Designing a minibinder against YodB

The target is the HTH-type transcriptional regulator YodB from Alphaproteobacteria.

Target sequence: MKRKNCCPIAQALGVLGDKWSLIVLRDVIFGKKRHFNDLLASPEKISTNILSNRLKTLQQESLLCCSVDLENRRSKIYTPTEKAQDLVPVLVELYKWGEKYNDRADTAENPLQE

Starting binder sequence: SEIERKLRMLEAKMPMLMEMLRRLDASKDNSEETKEMKRRALSMMEATYKMYRRLQKAAEEEENQ

Computed backbone of the complex, before any changes:
Amino acid sequence: MKRKNCCPIAQALGVLGDKWSLIVLRDVIFGKKRHFNDLLASPEKISTNILSNRLKTLQQESLLCCSVDLENRRSKIYTPTEKAQDLVPVLVELYKWGEKYNDRADTAENPLQE
Amino acid sequence: SEIERKLRMLEAKMPMLMEMLRRLDASKDNSEETKEMKRRALSMMEATYKMYRRLQKAAEEEENQ
């Protein structure tokens, strides 16, 4: 099931290797988005089911903390942990790489444009 | 507190820089001027984030006193 002894890159991809985990982290860290509905409004148009699962996984992996919003007790606040904040250089380098080669990543139009 | 005020200022700045990068990318302008603006905005976001993280740690220490 889980690999006990593999390359640290492979271990990181076990957590981050889907399309959405780094997009969610980008929005929490740089976008300062804290609530489910804010994260759902991403330009990449993540579905509710995928977002819910990604938030649970990121919380289980200690990348996000979840607490009750004291100003709206029916809502939860997601904040990045120190572990998640250590990924900022990775997000920056992914942005640079994607920008450099975005002609292929934007098959018809830039996916970050709306 | 003073630290909390500074944190709120930095919290507002990061989404603004992210939006600026998004708009510059959406322009599809490949001029050197636009590339330089993207580099500067990204550098500012990195610097803003580093300051935010330092103040976040300071706020945690103040709360624990």
């Amino acid at each position: 099931m889980k690999r006990k002894n593999c390359c640290p890159i492979a271990q990181a991809l076990g957590v981050l290797g889907d399309k959405w985990s780094l997009i969610v982290l980008r929005d929490v860290i740089f976008g300062k988005k804290r609530h489910f509905n804010d994260l759902l409004a991403s330009p990449e148009k993540i579905s509710t089911n995928i977002l819910s699962n990604r938030l649970k996984t990121l919380q289980q992996e200690s990348l996000l903390c979840c607490s009750v919003d004291l100003e709206n007790r029916r809502s939860k606040i997601y904040t990045p942990t120190e572990k998640a904040q250590d990924l900022v250089p990775v997000l920056v380098e992914l942005y640079k790489w994607g920008e450099k080669y975005n002609d292929r990543a934007d098959t018809a139009e830039n996916p970050l444009q709306e | 507190s003073e630290i909390e005020r500074k944190l709120r200022m930095l919290e507002a700045k990061m989404p603004m820089l992210m939006e600026m990068l998004r708009r510059l990318d959406a322009s599809k302008d490949n001029s050197e001027e636009t590339k330089e603006m993207k580099r500067r905005a990204l550098s500012m976001m990195e610097a803003t984030y580093k300051m935010y993280r330092r103040l976040q740690k300071a706020a945690e220490e103040e709360e624990n006193q």

Every structure and outcome here is a computed prediction, untested by experiment.

Problem: True or false: with Pro15Asn in the binder's first helix and Arg53Asn in its second, predicted binding falls below that of the starting design.

Solution: True, it falls. Neither design settles into a reliable position on the target, so contacts cannot explain the difference. The starting design remains the running best.

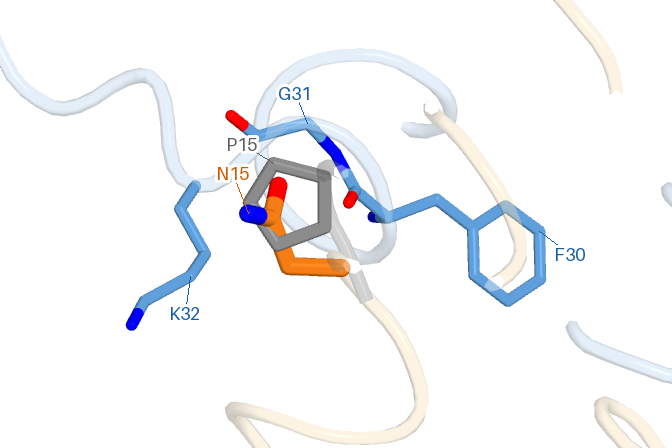
Pro15Asn beside target Phe30, Gly31 and Lys32, with the old side chain gray, the new one orange and target residues blue. The close-ups each come from a single predicted structure, whose polar contacts are dashed; only those that persist from model to model count as bonds in the text.

Problem: Rate Met18Leu, in the first helix, for predicted binding: helps, hurts, or neutral?

Solution: Helps. The binder now takes a defined position, with Leu18 against target Arg26 and Phe30. Leucine is branched and less flexible than methionine, and may offer the aromatic ring a firmer hydrophobic surface. This mutant becomes the running best.

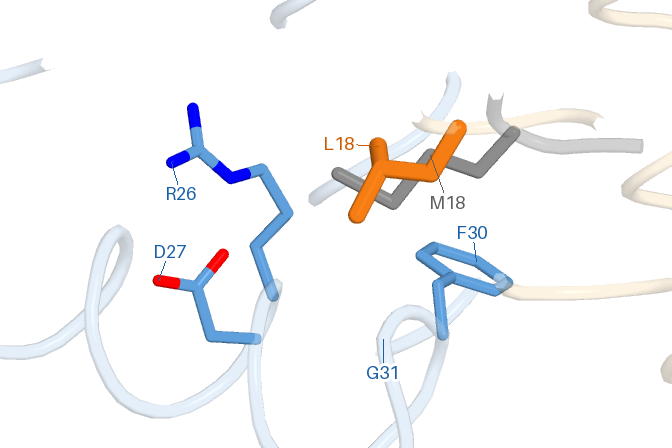
Met18Leu with target Arg26, Asp27, Phe30 and Gly31.

Problem: Up, down, or flat: predicted binding after Leu21Asn in the first helix and Tyr49Ala in the second?

Solution: Down, sharply, and the binder's placement becomes uncertain. In the running best, Leu21 rests on target Tyr95, while Tyr49 covers target Ile29, Phe30, Gln85 and Val88 and hydrogen-bonds to Gln85. Both swaps remove nonpolar surface, so either could be responsible.

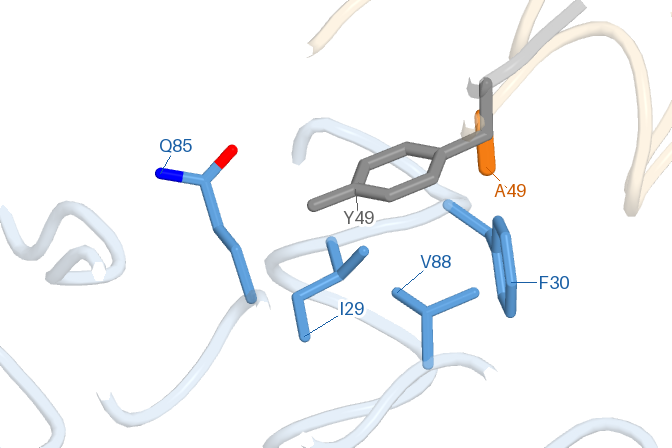
Tyr49Ala laid onto the earlier pose, with target Ile29, Phe30, Gln85 and Val88.

Problem: Are Lys35Arg and Tyr52Trp, both in the second helix, likely to strengthen predicted binding?

Solution: Yes, likely. Lys35 only grazes target Glu99, whereas Arg35 also brushes Asp103, and its broad positive tip may suit this acidic patch. Trp52 still lies against target Lys32 but lacks the tyrosine's hydrogen bond to it. Credit cannot be divided, and both swaps join the running best.

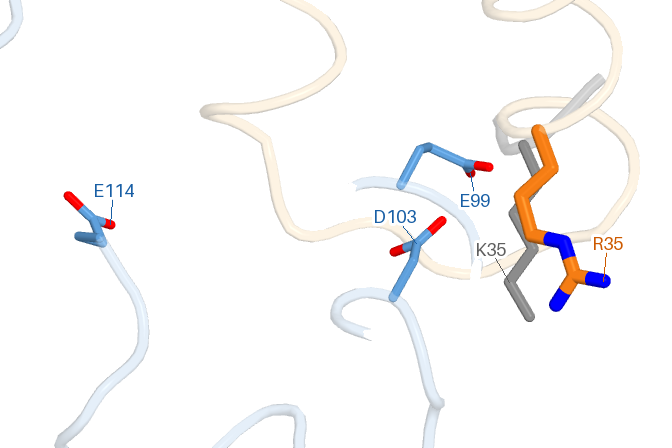
Lys35Arg with target Glu99, Asp103 and Glu114.

Problem: Does the Glu11Gln mutant, altered in the first helix, represent an improvement in predicted binding?

Solution: No, a regression. Both side chains touch target Lys32, but glutamine has no negative charge to complement it, which may account for the loss. Binder Asp25 also stops packing against target Tyr95. Glu11 stays.

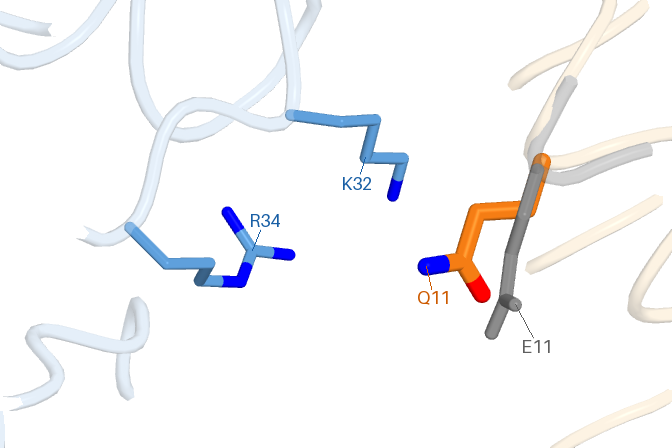
Glu11Gln with target Lys32 and Arg34.

Problem: Is the binder predicted to bind better with Met14Glu in the first helix and Met45Trp in the second?

Solution: No, worse. Glu14 trades methionine's packing against target Phe30 and Lys32 for a salt bridge to Lys32. Trp45 keeps Phe30 and adds target Val88. However, the binder shifts, and its Pro15, Leu18 and Arg22 lose hold of target Gly31, Arg26 and Pro43, respectively. Added charge or bulk near Phe30 may disturb the fit, so both methionines remain.

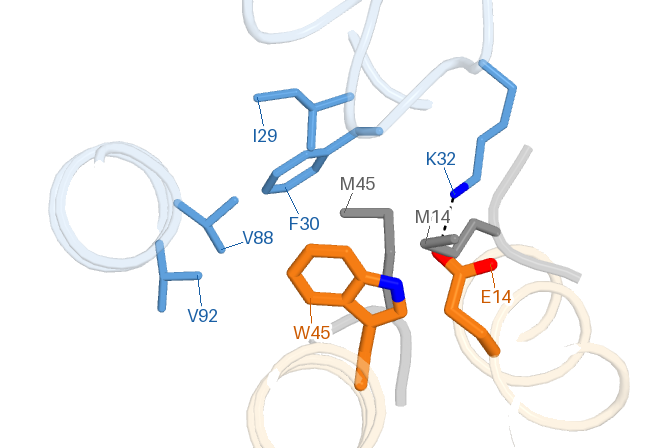
Met45Trp and Met14Glu with target Ile29, Phe30, Lys32, Val88 and Val92.

Problem: True or false: with Pro15Tyr in the first helix and Lys38Arg in the second, predicted binding drops below the running best.

Solution: True, by a wide margin, and no dependable pose remains. In the running best, Pro15 nestles against target Gly31 and Lys32, and Lys38 lies along target Glu99. Tyrosine may be too large for so close an approach, although the arginine could also contribute.

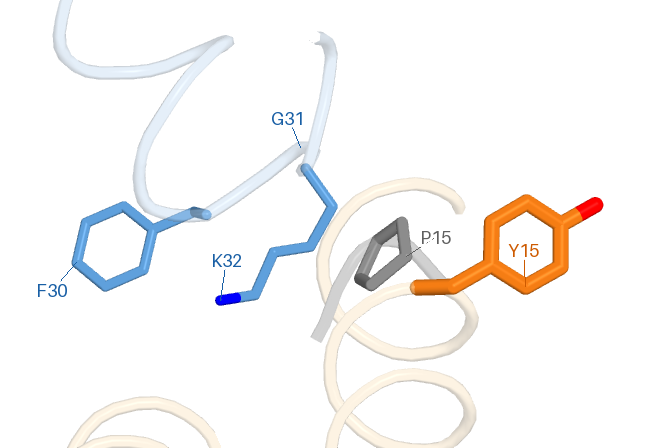
Pro15Tyr laid onto the earlier pose, with target Phe30, Gly31 and Lys32.

Problem: Rate Arg22Lys in the first helix together with Asn30Asp in the loop: does the pair help, hurt, or leave predicted binding unchanged?

Solution: It hurts. Lys22 keeps the arginine's contact with target Pro43 and gains a salt bridge to Asp27, but also approaches the target's positive Arg26 and Lys33. Asp30 loses the asparagine's faint touch on target Ala105. Repulsion may outweigh the new bridge, and neither swap is kept.

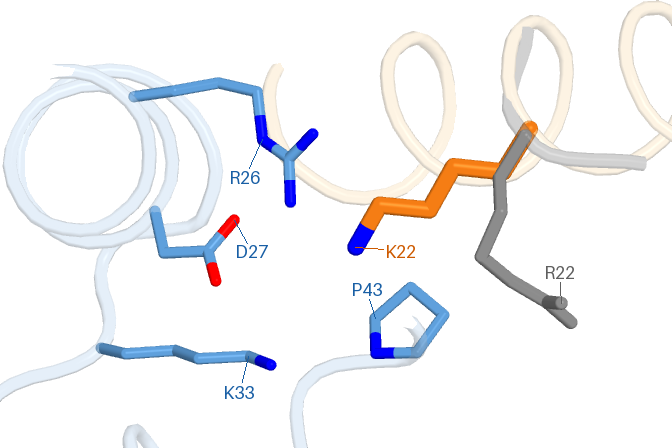
Arg22Lys with target Arg26, Asp27, Lys33 and Pro43.

Problem: Up, down, or flat: predicted binding after Pro15Ile in the first helix?

Solution: Down. Isoleucine meets target Gly31 and Lys32 as proline does, but contacts change elsewhere. Binder Tyr49 stops packing against target Gln85, and binder Arg22 bridges to target Asp27 while nearing the like charges of Arg26 and Lys33. Proline's compact ring, or its effect on the helix backbone, may seat the binder better, so it stays.

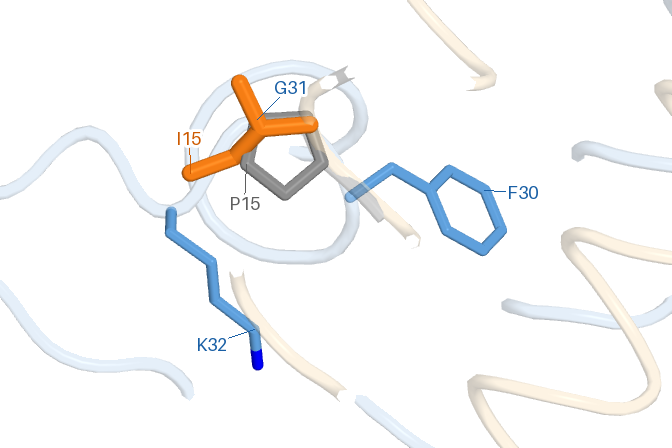
Pro15Ile with target Phe30, Gly31 and Lys32.

Problem: Are Leu21Tyr in the first helix and Glu46Asp in the second likely to strengthen predicted binding?

Solution: No, they probably weaken it greatly, and the binder has no clear placement. In the running best, Leu21 meets target Tyr95 and Glu46 leans on target Val92. Tyrosine may fit the leucine's space poorly, or aspartate may be too short to cover the valine.

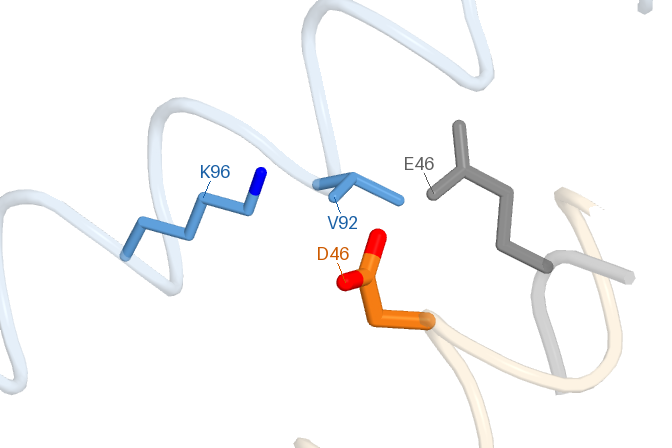
Glu46Asp with target Val92 and Lys96.

Problem: Does the mutant with Leu21Pro in the first helix and Lys28Gln in the loop improve predicted binding?

Solution: No, it is a large regression, again without a trustworthy pose. Lys28 has no lasting target contact to lose, so suspicion falls on Pro21, which removes the leucine facing target Tyr95 and may kink the helix. The swaps are not tested separately.

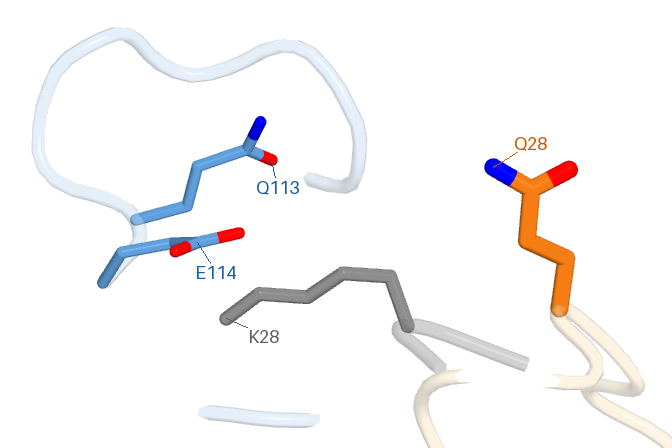
Lys28Gln laid onto the earlier pose, with target Gln113 and Glu114.

Problem: Is the binder predicted to bind better with Met14Ile in the first helix and Asn30Arg in the loop?

Solution: Yes, much better. Ile14 keeps methionine's contact with target Phe30 but leaves Lys32. Arg30 gives up the light touch on target Ala105 and finds no steady partner. A stiffer hydrophobic group may suit Phe30, but these contacts do not explain so large a gain. Both swaps enter the running best.

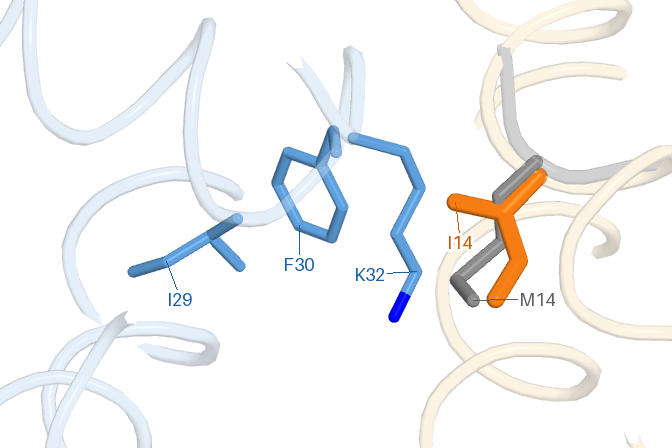
Met14Ile with target Ile29, Phe30 and Lys32.

Problem: True or false: with Arg39His in the second helix, the binder is no longer predicted to bind as well as the running best.

Solution: False; it does about as well. Arg39 has no persistent target contact and His39 only skims target Glu99, so little seems to be at stake. The running best keeps arginine.

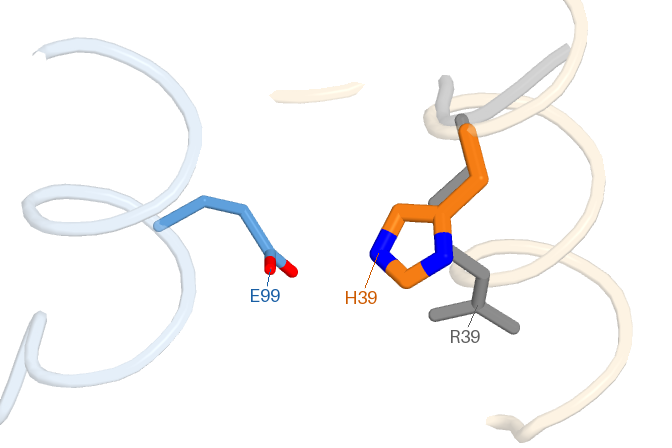
Arg39His with target Glu99.

Problem: Rate Asp25Glu in the first helix plus Leu42Ile in the second for predicted binding: helps, hurts, or neutral?

Solution: Hurts, badly. Asp25 packs against and hydrogen-bonds to target Tyr95, whereas the longer Glu25 hardly reaches contact with it. Ile42 retains the leucine's contacts with target Tyr95 and Lys96 but loses Val92. The missing hydrogen bond is a plausible cause, as is isoleucine's branching near the backbone. Both swaps are dropped.

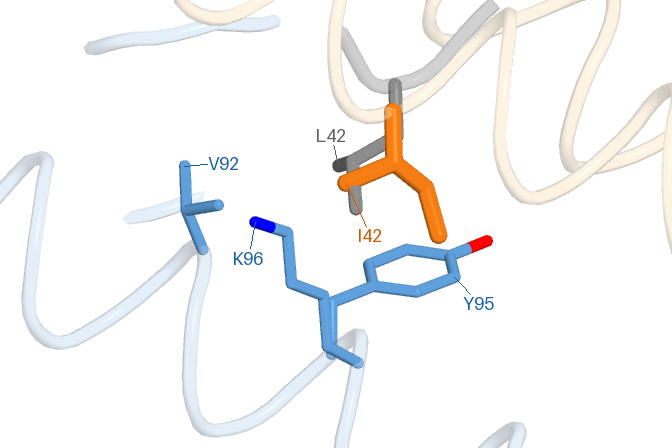
Leu42Ile with target Val92, Tyr95 and Lys96.

Problem: Up, down, or flat: predicted binding after Glu46Arg in the second helix?

Solution: Far down, and the pose becomes unreliable. Glu46 lies against target Val92, with target Lys96 nearby. A longer, positive side chain may crowd the valine or repel the lysine. Since the mutant containing Asp46 also fares poorly, length may matter as well as charge.

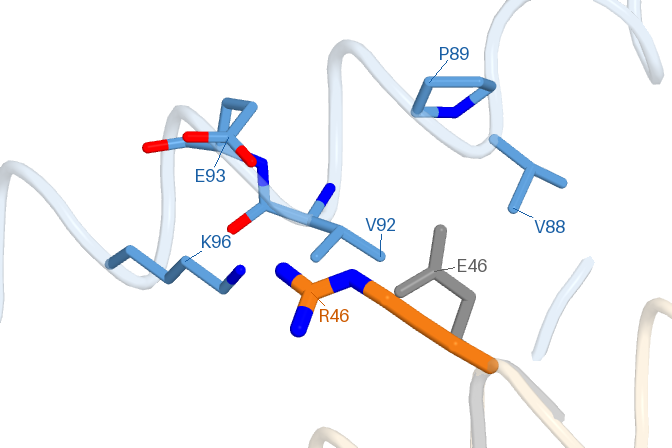
Glu46Arg laid onto the earlier pose, with target Val88, Pro89, Val92, Glu93 and Lys96.

Problem: Are Arg22Asn in the first helix and Leu42Ala in the second likely to strengthen predicted binding?

Solution: Yes, likely. Asn22 loosens the contact with target Pro43, and Ala42 keeps target Tyr95 while releasing Val92 and Lys96. Meanwhile, binder Arg35 packs against target Glu99 and hydrogen-bonds to its backbone, and binder Ser43 hydrogen-bonds to target Lys96, though binder Lys38 loses its salt bridge to Glu99. Alanine may let the helix settle closer, and asparagine removes a positive charge near target Arg26 and Lys33. The pair is carried forward.

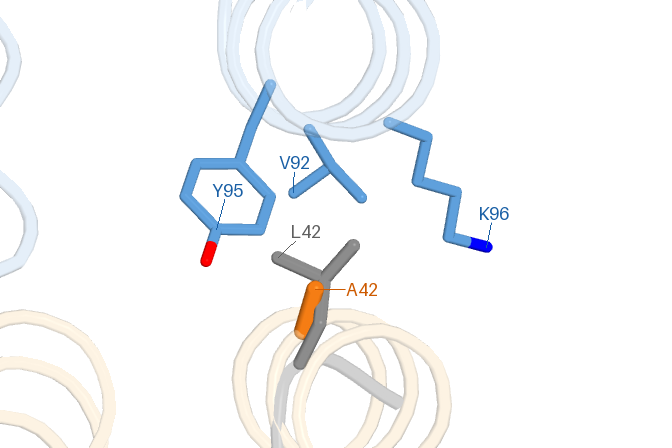
Leu42Ala with target Val92, Tyr95 and Lys96.

Problem: Does the mutant with Arg39His and Ala59Lys, both in the second helix, represent an improvement in predicted binding?

Solution: No; it is neither better nor worse. Where Arg39 grazes target Lys96 and Glu99, His39 packs against the first and hydrogen-bonds to the second, and binder Lys38 regains its bridge to Glu99. Position 59 has no steady target contact either way. The extra contacts bring no evident gain, and the running best stands.

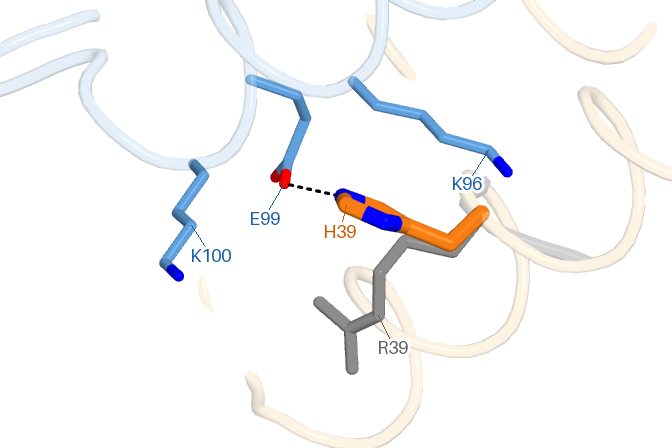
Arg39His with target Lys96, Glu99 and Lys100.

The best design overall carries Met14Ile, Met18Leu, Arg22Asn, Asn30Arg, Lys35Arg, Leu42Ala and Tyr52Trp. It is predicted to bind far better than the start, with a confidently modelled interface.

Final binder sequence: SEIERKLRMLEAKIPMLLEMLNRLDASKDRSEETREMKRRAASMMEATYKMWRRLQKAAEEEENQ

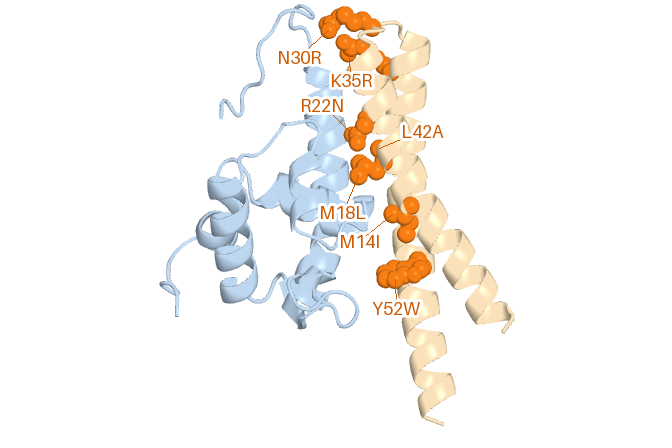
The final complex, with the target pale blue, the binder pale orange and the changed side chains as orange spheres.

The predictions favor nonpolar cover around target Phe30, supplied by binder Ile14, Leu18, Met45 and Tyr49, with compact Pro15 against target Gly31 and Lys32. Around target Tyr95 they favor binder Leu21, a short hydrogen-bonding Asp25 and a small Ala42, while binder Glu46 covers target Val92. At the edges, they favor positive side chains facing the target's acidic residues: binder Arg30 and Arg35 reach Asp103 and Glu99, and binder Arg53 and Lys57 pair with Glu82, with Arg53 also bridging to Asp86.

They argue against neutralizing binder Glu11, replacing Pro15 or making position 46 positive. With less certainty, because the swaps come in pairs, they also discourage replacing binder Leu21 or Tyr49, lengthening Asp25, adding charge or bulk beside target Phe30, and placing a positive charge close to target Arg26 and Lys33.